# A nanobody against the helical face of ribosomal protein uL22

The target, large ribosomal subunit protein uL22 from Rhodospirillum rubrum: MGKQATERRLADTEARAITKMIRTSPYKLNLVAESIRGKTAERALAELTFSKRRMADTVKKTLQSAIANAENNHQLDVDQLIVSEAYVGKAMVLKRWRARARGRVGKILKPFSNLTIVVRERGETA

The starting binder, a nanobody of 114 residues: QVQLQESGGGLVQAGGSLRLSCAASGSTHRLKLGGWYRQAPGKQREFVAISDGTRTLLAGSVKGRFTISRDNAKNTVYLQMNSLEPEDTAVYYCNVLLGTRLYWGQGTQVTVSA

Structure prediction before any mutation:
Amino acid sequence: MGKQATERRLADTEARAITKMIRTSPYKLNLVAESIRGKTAERALAELTFSKRRMADTVKKTLQSAIANAENNHQLDVDQLIVSEAYVGKAMVLKRWRARARGRVGKILKPFSNLTIVVRERGETA
Amino acid sequence: QVQLQESGGGLVQAGGSLRLSCAASGSTHRLKLGGWYRQAPGKQREFVAISDGTRTLLAGSVKGRFTISRDNAKNTVYLQMNSLEPEDTAVYYCNVLLGTRLYWGQGTQVTVSA
């Protein structure tokens, strides 16, 4: 698969997960992503699980994927992971038209966002 | 291996009380987060309560009737259910975070008779 324009190369102690085309505005999604930035993976999972914001579950699933990648594909110690990056990109906006009362048509905008989460093993040497 | 031992369910009359417990064993991690979900027949599993030891969140339908608590030394989470109604009838599942993994209990039947 080709790289996204915003991807950077990862260090050996990092792992990443991306969820594309999330049906929400970049602003709303970033509020949740911001809340986990810099936390340990354990703390971030707890916060996301505790949160009942609509987007928290999507962010949690992306974080779980990053943790799984760290463990399975990079052999990192998941107990030492920190959320080093959590950022949101604009994907697209769909315009929809919906019938309204009295024959009117209302415009509906459906923004989509991409979420990237990078976890890093804390600076322990082997 | 992590094991969750759920207990405290059963049959009770409306207005009665039950206390569910969920004890985690087989992990080197302390309980970070513990909670309860429930699933009535033919319905989707729904949130009931969650606690991280300092904060507590309860579903609106059980607020004022249910209380969640925990014993960190025993890696155990409790759900005290008071003023039970027939609508509370469901299988109750505990859900706990240990380390970076979430675990689910096998489920405990709670039946509230009219």

Residues are numbered sequentially along each chain, not by an antibody scheme. Nothing here was measured: every structure and every effect on binding is a prediction.

The site was largely helical, running from target Ala41 to Phe50 and into a loop bearing Lys52, with target Lys60, Ile67 and Asp79 also involved. In the binder's CDR2, Ile50, Arg55 and Leu57 gathered around target Phe50, while framework Tyr37 and Phe47 met target Lys52. In CDR1, His29 hydrogen-bonded to target Asp79, and Lys32 and Leu33 lay along the helix. CDR3 contributed Leu97, Thr100 and Leu102. Each mutant was made from the best design so far and compared with it.

## The helix from target Ala41 to Phe50

The double swap Ile50Ser and Arg55Ser gave a large predicted loss. Ile50 had rested on target Thr49 and Phe50, and Arg55 had lain against the same ring while forming a salt bridge with target Glu47. The mutant could not be placed reliably on the target. Two small polar side chains probably covered the ring poorly, though their effects could not be separated.

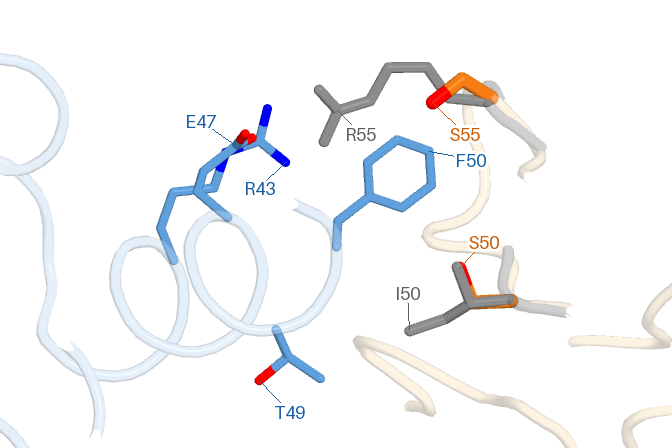
Ile50Ser and Arg55Ser laid onto the earlier pose, with old side chains in gray, new ones in orange, and target Arg43, Glu47, Thr49 and Phe50 in blue. Throughout, dashed lines are the polar contacts of just the one model drawn; the text goes by what most predictions agree on, which may be fewer bonds.

Leu97Val, in CDR3, came out far behind in the prediction. The leucine had sat against target Leu45 and Ala46, and with valine no dependable binding mode emerged. Valine is also hydrophobic, but it is shorter and branches nearer the backbone, so it may have failed to reach this patch.

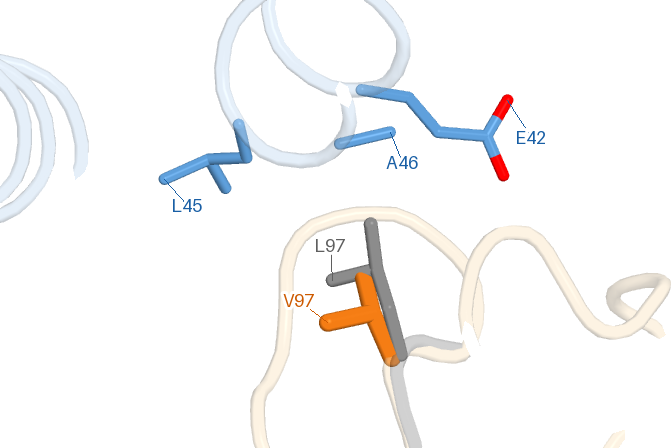
Leu97Val laid onto the earlier pose, beside target Glu42, Leu45 and Ala46.

Arg55Tyr underperformed badly in silico, and the mutant's position on the target was uncertain. Tyrosine could in principle stack on target Phe50, but its rigid, neutral ring apparently could not replace a flexible cation that both touched that residue and paired with target Glu47.

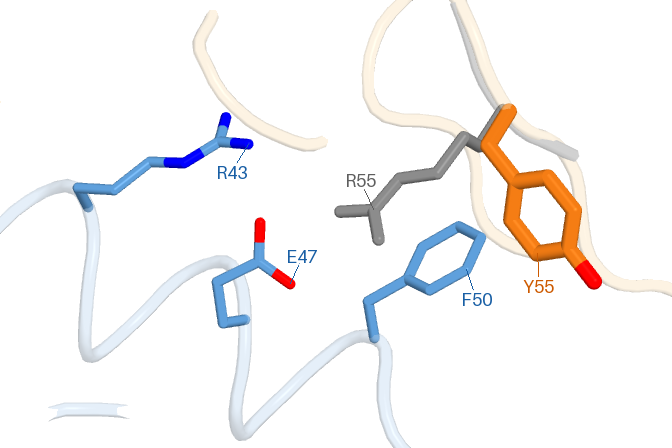
Arg55Tyr laid onto the earlier pose, near target Arg43, Glu47 and Phe50.

For His29Lys with Arg55His, the predicted effect was strongly negative. The swaps replaced the partners of target Asp79 and Glu47 at once, and no trustworthy complex remained to inspect. Histidine is shorter than arginine and mostly uncharged, but either swap could have contributed.

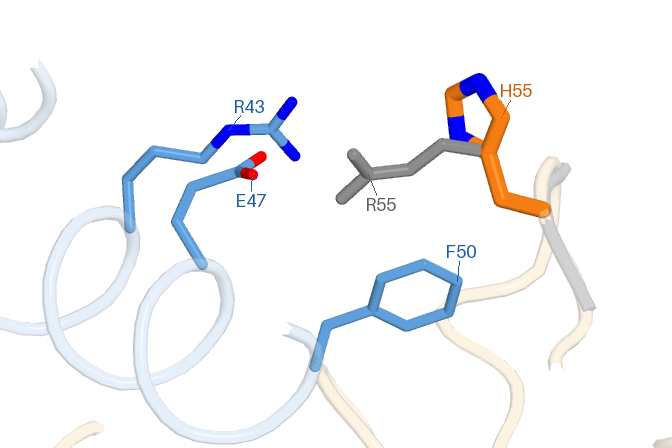
Arg55His laid onto the earlier pose, with target Arg43, Glu47 and Phe50.

Leu57Arg produced a large predicted gain and was carried forward. Leucine had leaned on target Phe50 and Lys52. Arginine kept both contacts and added a hydrogen bond to the backbone of target Phe50. Carbonyl groups at the end of a helix often lack partners, so this spot plausibly suited a side chain with a long stem for packing and a hydrogen-bond donor at its tip.

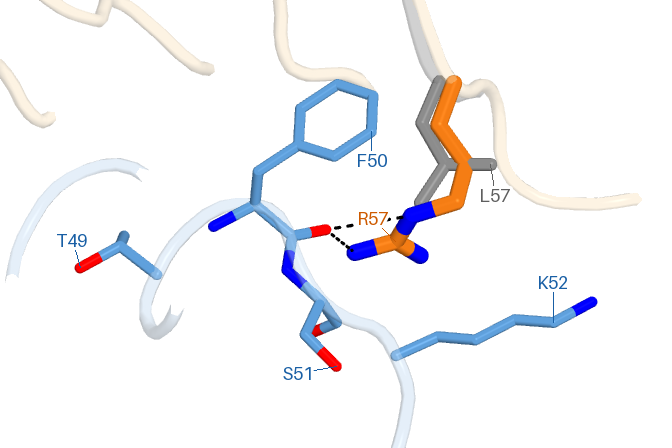
Leu57Arg beside target Thr49, Phe50, Ser51 and Lys52.

## The acidic residues of the site

Gly99Arg, in CDR3, came out behind the new best design in the prediction. Glycine had only grazed target Glu42, whereas arginine reached target Asp79. Binder Leu33 gained contact with target Ala46, but His29 lost its hydrogen bond to target Asp79. The arginine may have competed for an acid that already had a partner.

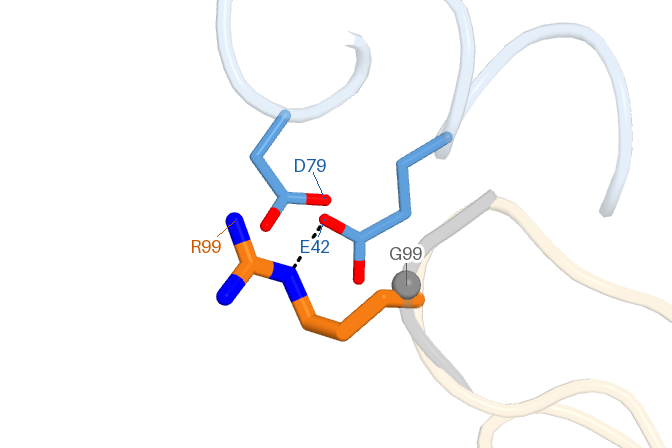
Gly99Arg with target Glu42 and Asp79.

Arg55Asp brought a predicted loss. The salt bridge to target Glu47 disappeared and contact with target Phe50 became marginal, although binder Asp52 now lay against the ring. A short acid probably offered too little packing surface, and it placed a like charge near the target's glutamate.

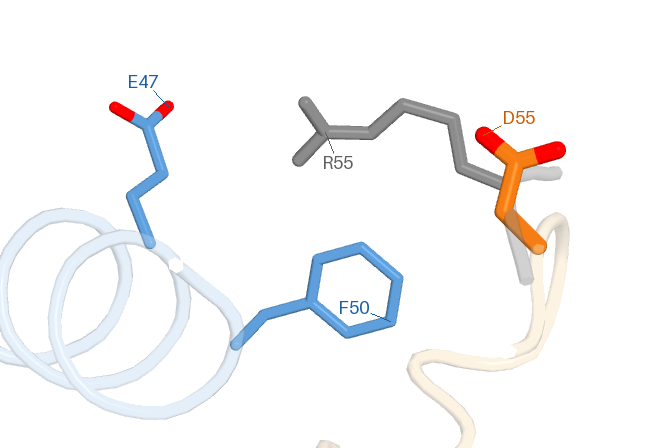
Arg55Asp with target Glu47 and Phe50.

## CDR3 and the surface around target Lys60

The mutant combining Leu97His and Thr100Leu fell far behind in the prediction. Histidine gave up the packing on target Leu45 and Ala46, merely brushing target Leu45, Lys60 and Gln64. Leu100 kept target Ala41 and Glu42 but exchanged Ile67 for Val78. Elsewhere, binder Lys32 gained a salt bridge to target Glu42, His29 and Arg55 lost their polar links, and the Arg57 hydrogen bond moved to the backbone of target Thr49. Such scattered changes suggested that the pair had shifted the whole binder.

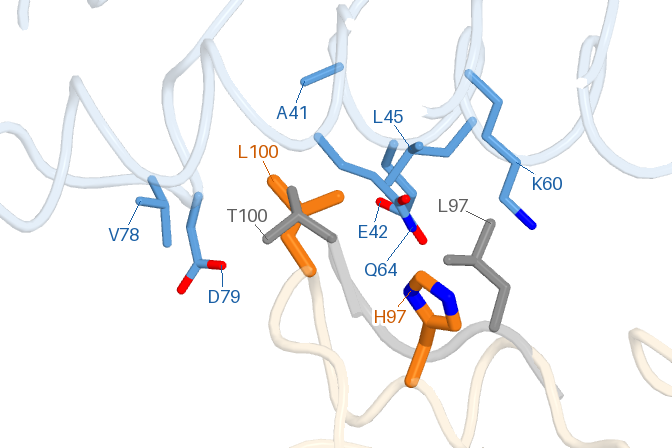
Leu97His and Thr100Leu among target Ala41, Glu42, Leu45, Lys60, Gln64 and Val78.

Leu102Asp underperformed in silico. Leucine had packed against target Lys60, whereas aspartate formed a salt bridge with it and a hydrogen bond to target Gln64. Binder Lys32 also paired with target Glu42. These added contacts did not explain the loss. One possibility is that stripping water from the charges cost more than their pairing returned.

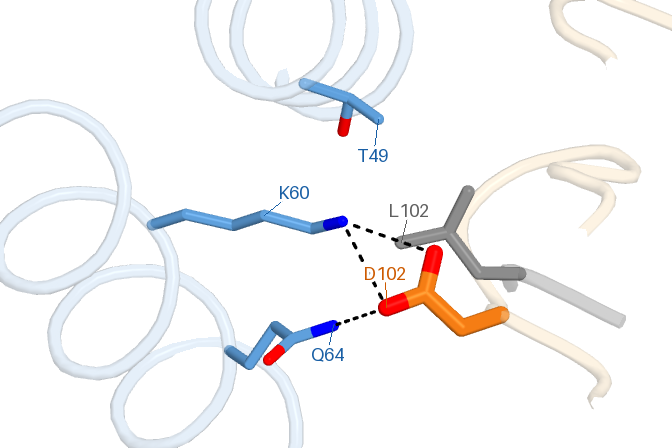
Leu102Asp with target Thr49, Lys60 and Gln64.

Leu102Val led to a large predicted loss. Valine lost target Lys60 and only skimmed target Gln64, while binder Leu33 traded target Phe50 for Ala46. As at position 97, the length and shape of leucine seemed to matter beyond its hydrophobicity.

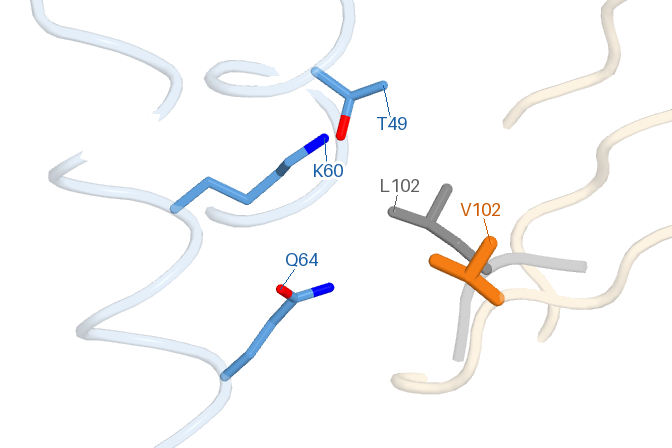
Leu102Val with target Thr49, Lys60 and Gln64.

## CDR2 over target Phe50

The predicted effect of Ile50Asp with Arg55Asn was strongly negative. Both original side chains had covered target Phe50, and without them no convincing complex was found, even with Arg57 present. Short polar residues again appeared ill suited to surrounding an aromatic ring, although the share of position 50 remained unknown.

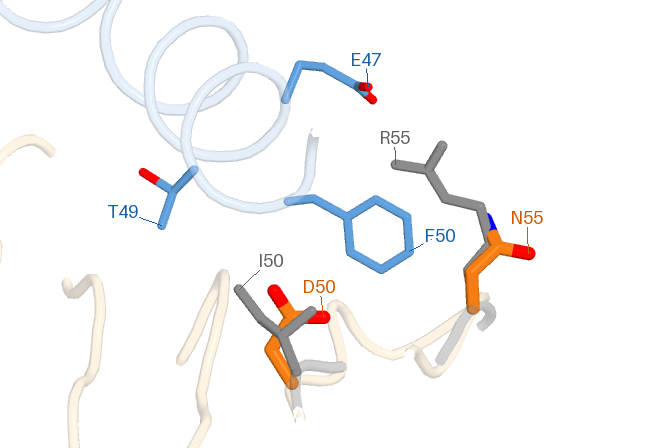
Ile50Asp and Arg55Asn laid onto the earlier pose, near target Glu47, Thr49 and Phe50.

## CDR3 along target Lys60 to Glu71

Thr100Val with Arg101Tyr outperformed the best design so far in silico, and both swaps were kept. Valine, nearly the same shape as threonine but without a hydroxyl, preserved the contacts with target Ala41, Glu42 and Ile67 and added Val78. Tyrosine replaced the arginine's salt bridge to target Glu71 with a hydrogen bond. A better match to the mostly nonpolar patch was a plausible cause, but neither swap was tested alone.

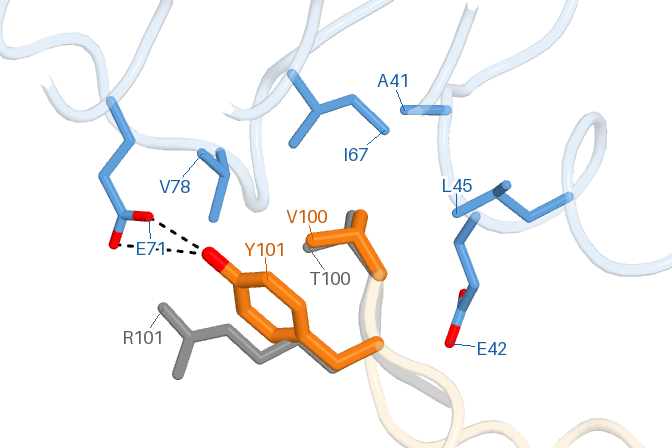
Thr100Val and Arg101Tyr among target Ala41, Glu42, Leu45, Ile67, Glu71 and Val78.

On this new background, Lys32Ser with Leu102Asp gave a predicted loss. Lysine had lain against target Glu42, which serine scarcely reached. Asp102 again exchanged packing on target Lys60 for a salt bridge. Because Leu102Asp had been unfavorable alone, the loss could not be assigned to the serine.

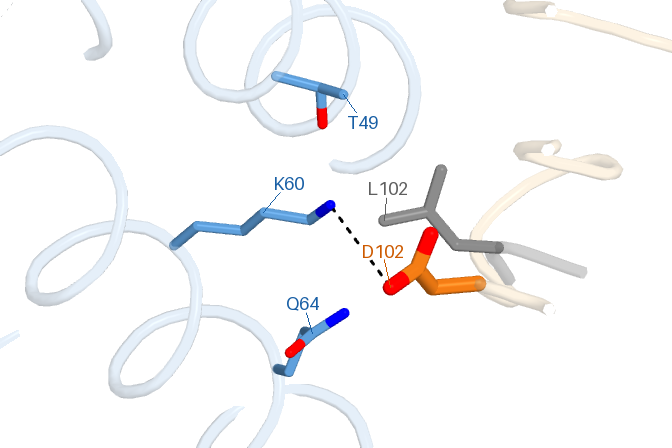
The Leu102Asp swap of this pair, beside target Thr49, Lys60 and Gln64.

## The edge of CDR2

Thr56Glu left the prediction essentially unchanged and was not kept. Both side chains made only glancing contact with target Phe50, so the position was probably too peripheral for the new charge to matter.

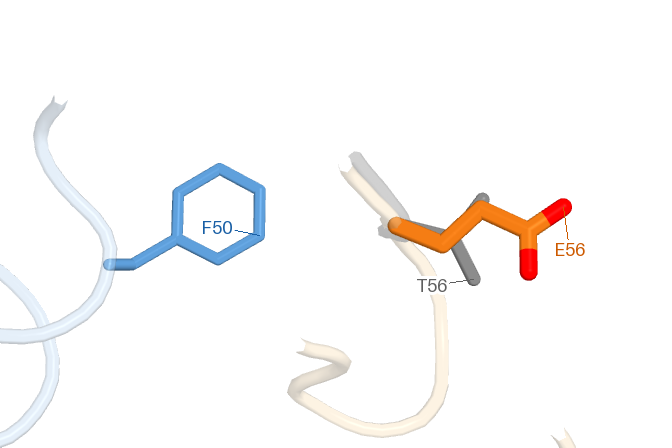
Thr56Glu near target Phe50.

Asp52Asn came out about level in the prediction and was also set aside. Aspartate had no consistent contact with the target. Asparagine settled against target Phe50, while binder Arg55 lost its salt bridge to target Glu47. Either the changes offset each other, or that bridge was only a small part of the arginine's value.

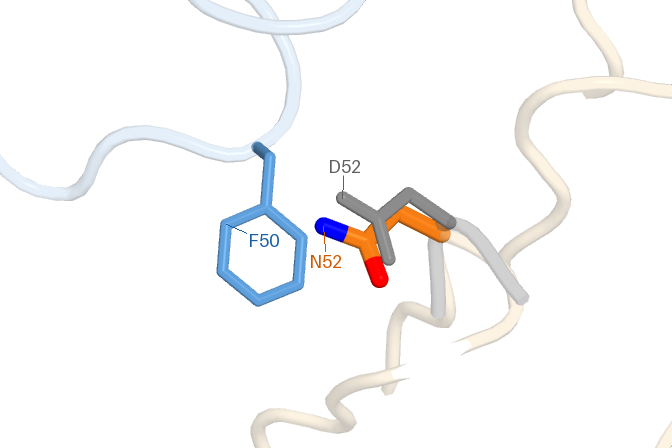
Asp52Asn near target Phe50.

## Charge pairing at target Lys60 and Glu47

Leu102Asp, tried alone in the design carrying Val100 and Tyr101, again had a negative predicted effect. The salt bridge to target Lys60 and the hydrogen bond to target Gln64 returned, and binder Val100 gained contact with target Leu45. None of this appeared to make up for the leucine's packing against the lysine.

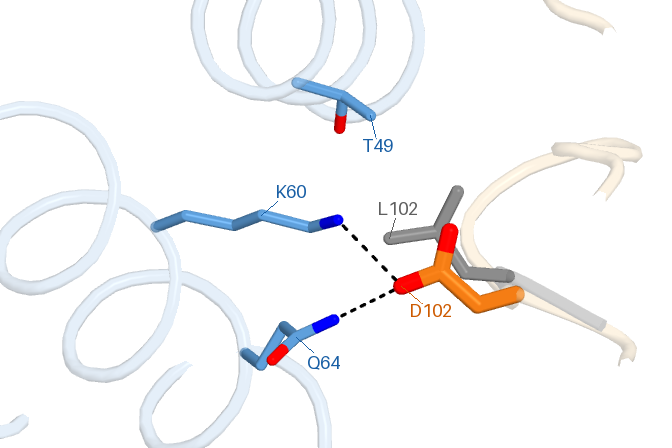
Leu102Asp beside target Thr49, Lys60 and Gln64.

Arg55Asp together with Leu102Asp came out behind in the prediction. Asp55 still touched target Phe50, now joined by binder Asp52, but could not pair with target Glu47. Asp102 bonded to target Lys60 and Gln64 as before. Each swap had been unfavorable separately, and combining them brought no rescue.

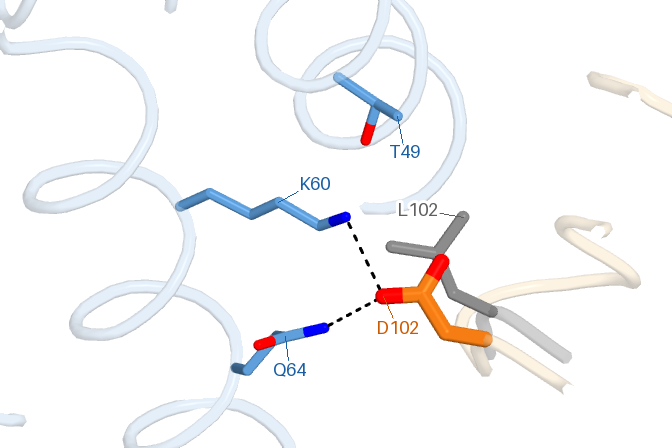
The Leu102Asp swap of this double mutant, with target Thr49, Lys60 and Gln64.

## CDR1 and CDR2 around target Phe50

Leu33Val with Asp52Asn performed about the same in silico as the best design so far and was not adopted. Leucine had touched target Thr49 and Phe50, whereas valine touched target Ala46 and Thr49. Asn52 met target Phe50, and the Arg55 salt bridge was lost again. The asparagine may have supplied some of the ring contact that position 33 gave up.

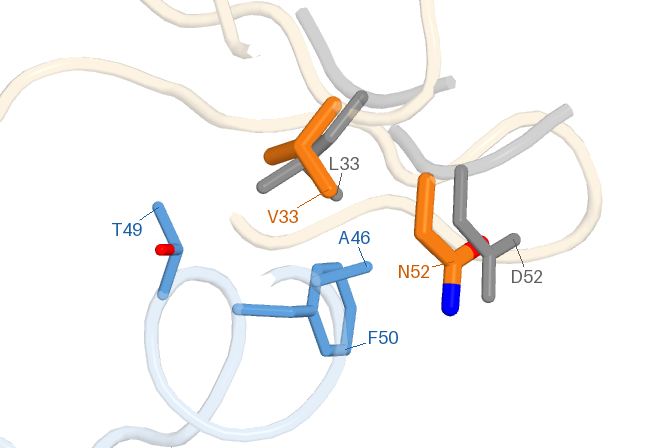
Leu33Val and Asp52Asn with target Ala46, Thr49 and Phe50.

For Asp52Asn with Thr56Glu, the predicted effect was neutral, and neither swap was kept. Asn52 lay on target Phe50, Glu56 hardly reached it, and Arg55 lost its bridge to target Glu47, all as in the single mutants.

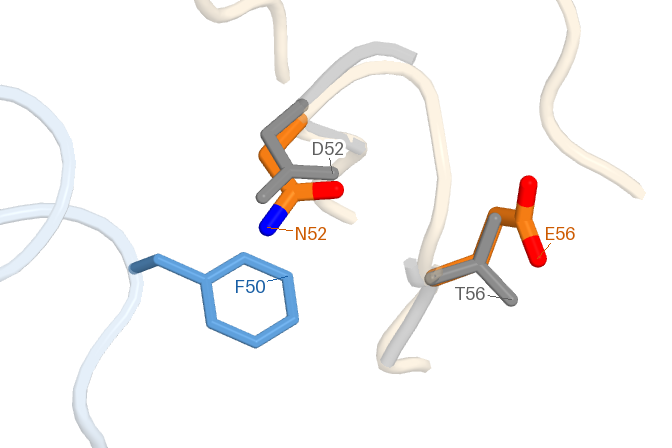
Asp52Asn and Thr56Glu near target Phe50.

## The whole interface

The best design overall carried Leu57Arg, Thr100Val and Arg101Tyr: QVQLQESGGGLVQAGGSLRLSCAASGSTHRLKLGGWYRQAPGKQREFVAISDGTRTRLAGSVKGRFTISRDNAKNTVYLQMNSLEPEDTAVYYCNVLLGVYLYWGQGTQVTVSA

It came out far ahead of the starting nanobody in the prediction, with a confidently modelled interface in which Arg57 hydrogen-bonded to the backbone of both target Phe50 and Ser51.

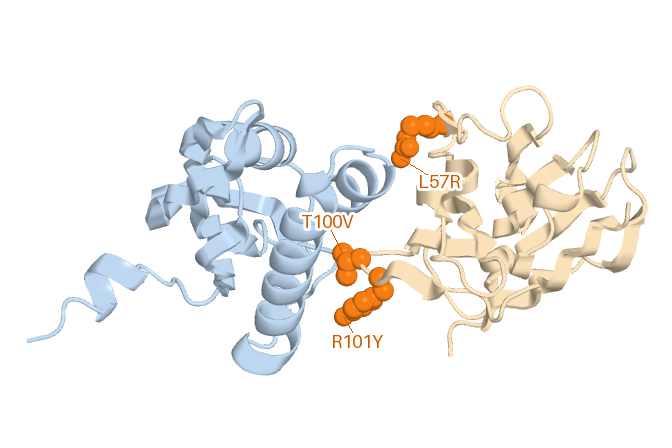
The final complex, with the target in pale blue, the binder in pale orange, and the side chains of Arg57, Val100 and Tyr101 as orange spheres.

The predictions favored a binder that surrounded target Phe50 with substantial side chains: Ile50, Arg55 and Arg57. The clearest gain came from arginine at 57, which added backbone hydrogen bonding without giving up packing. Every mutant that replaced Arg55 fell behind, yet its salt bridge could be lost at no evident cost when Asn52 was present, so its reach and packing probably mattered too.

In CDR3, the predictions favored leucine at 97 against target Leu45 and Ala46, and leucine at 102 against target Lys60. They also favored, as a pair, a nonpolar Val100 near target Ile67 and Val78 and a hydrogen-bonding Tyr101 at target Glu71. In CDR1, His29 kept its bond to target Asp79. Binder positions 33, 52 and 56 tolerated the swaps tried. The changes to avoid were short polar residues in place of the Ile50 and Arg55 pair, valine at 97 or 102, arginine at 99, and aspartate at 102, however attractive its modelled salt bridge looked.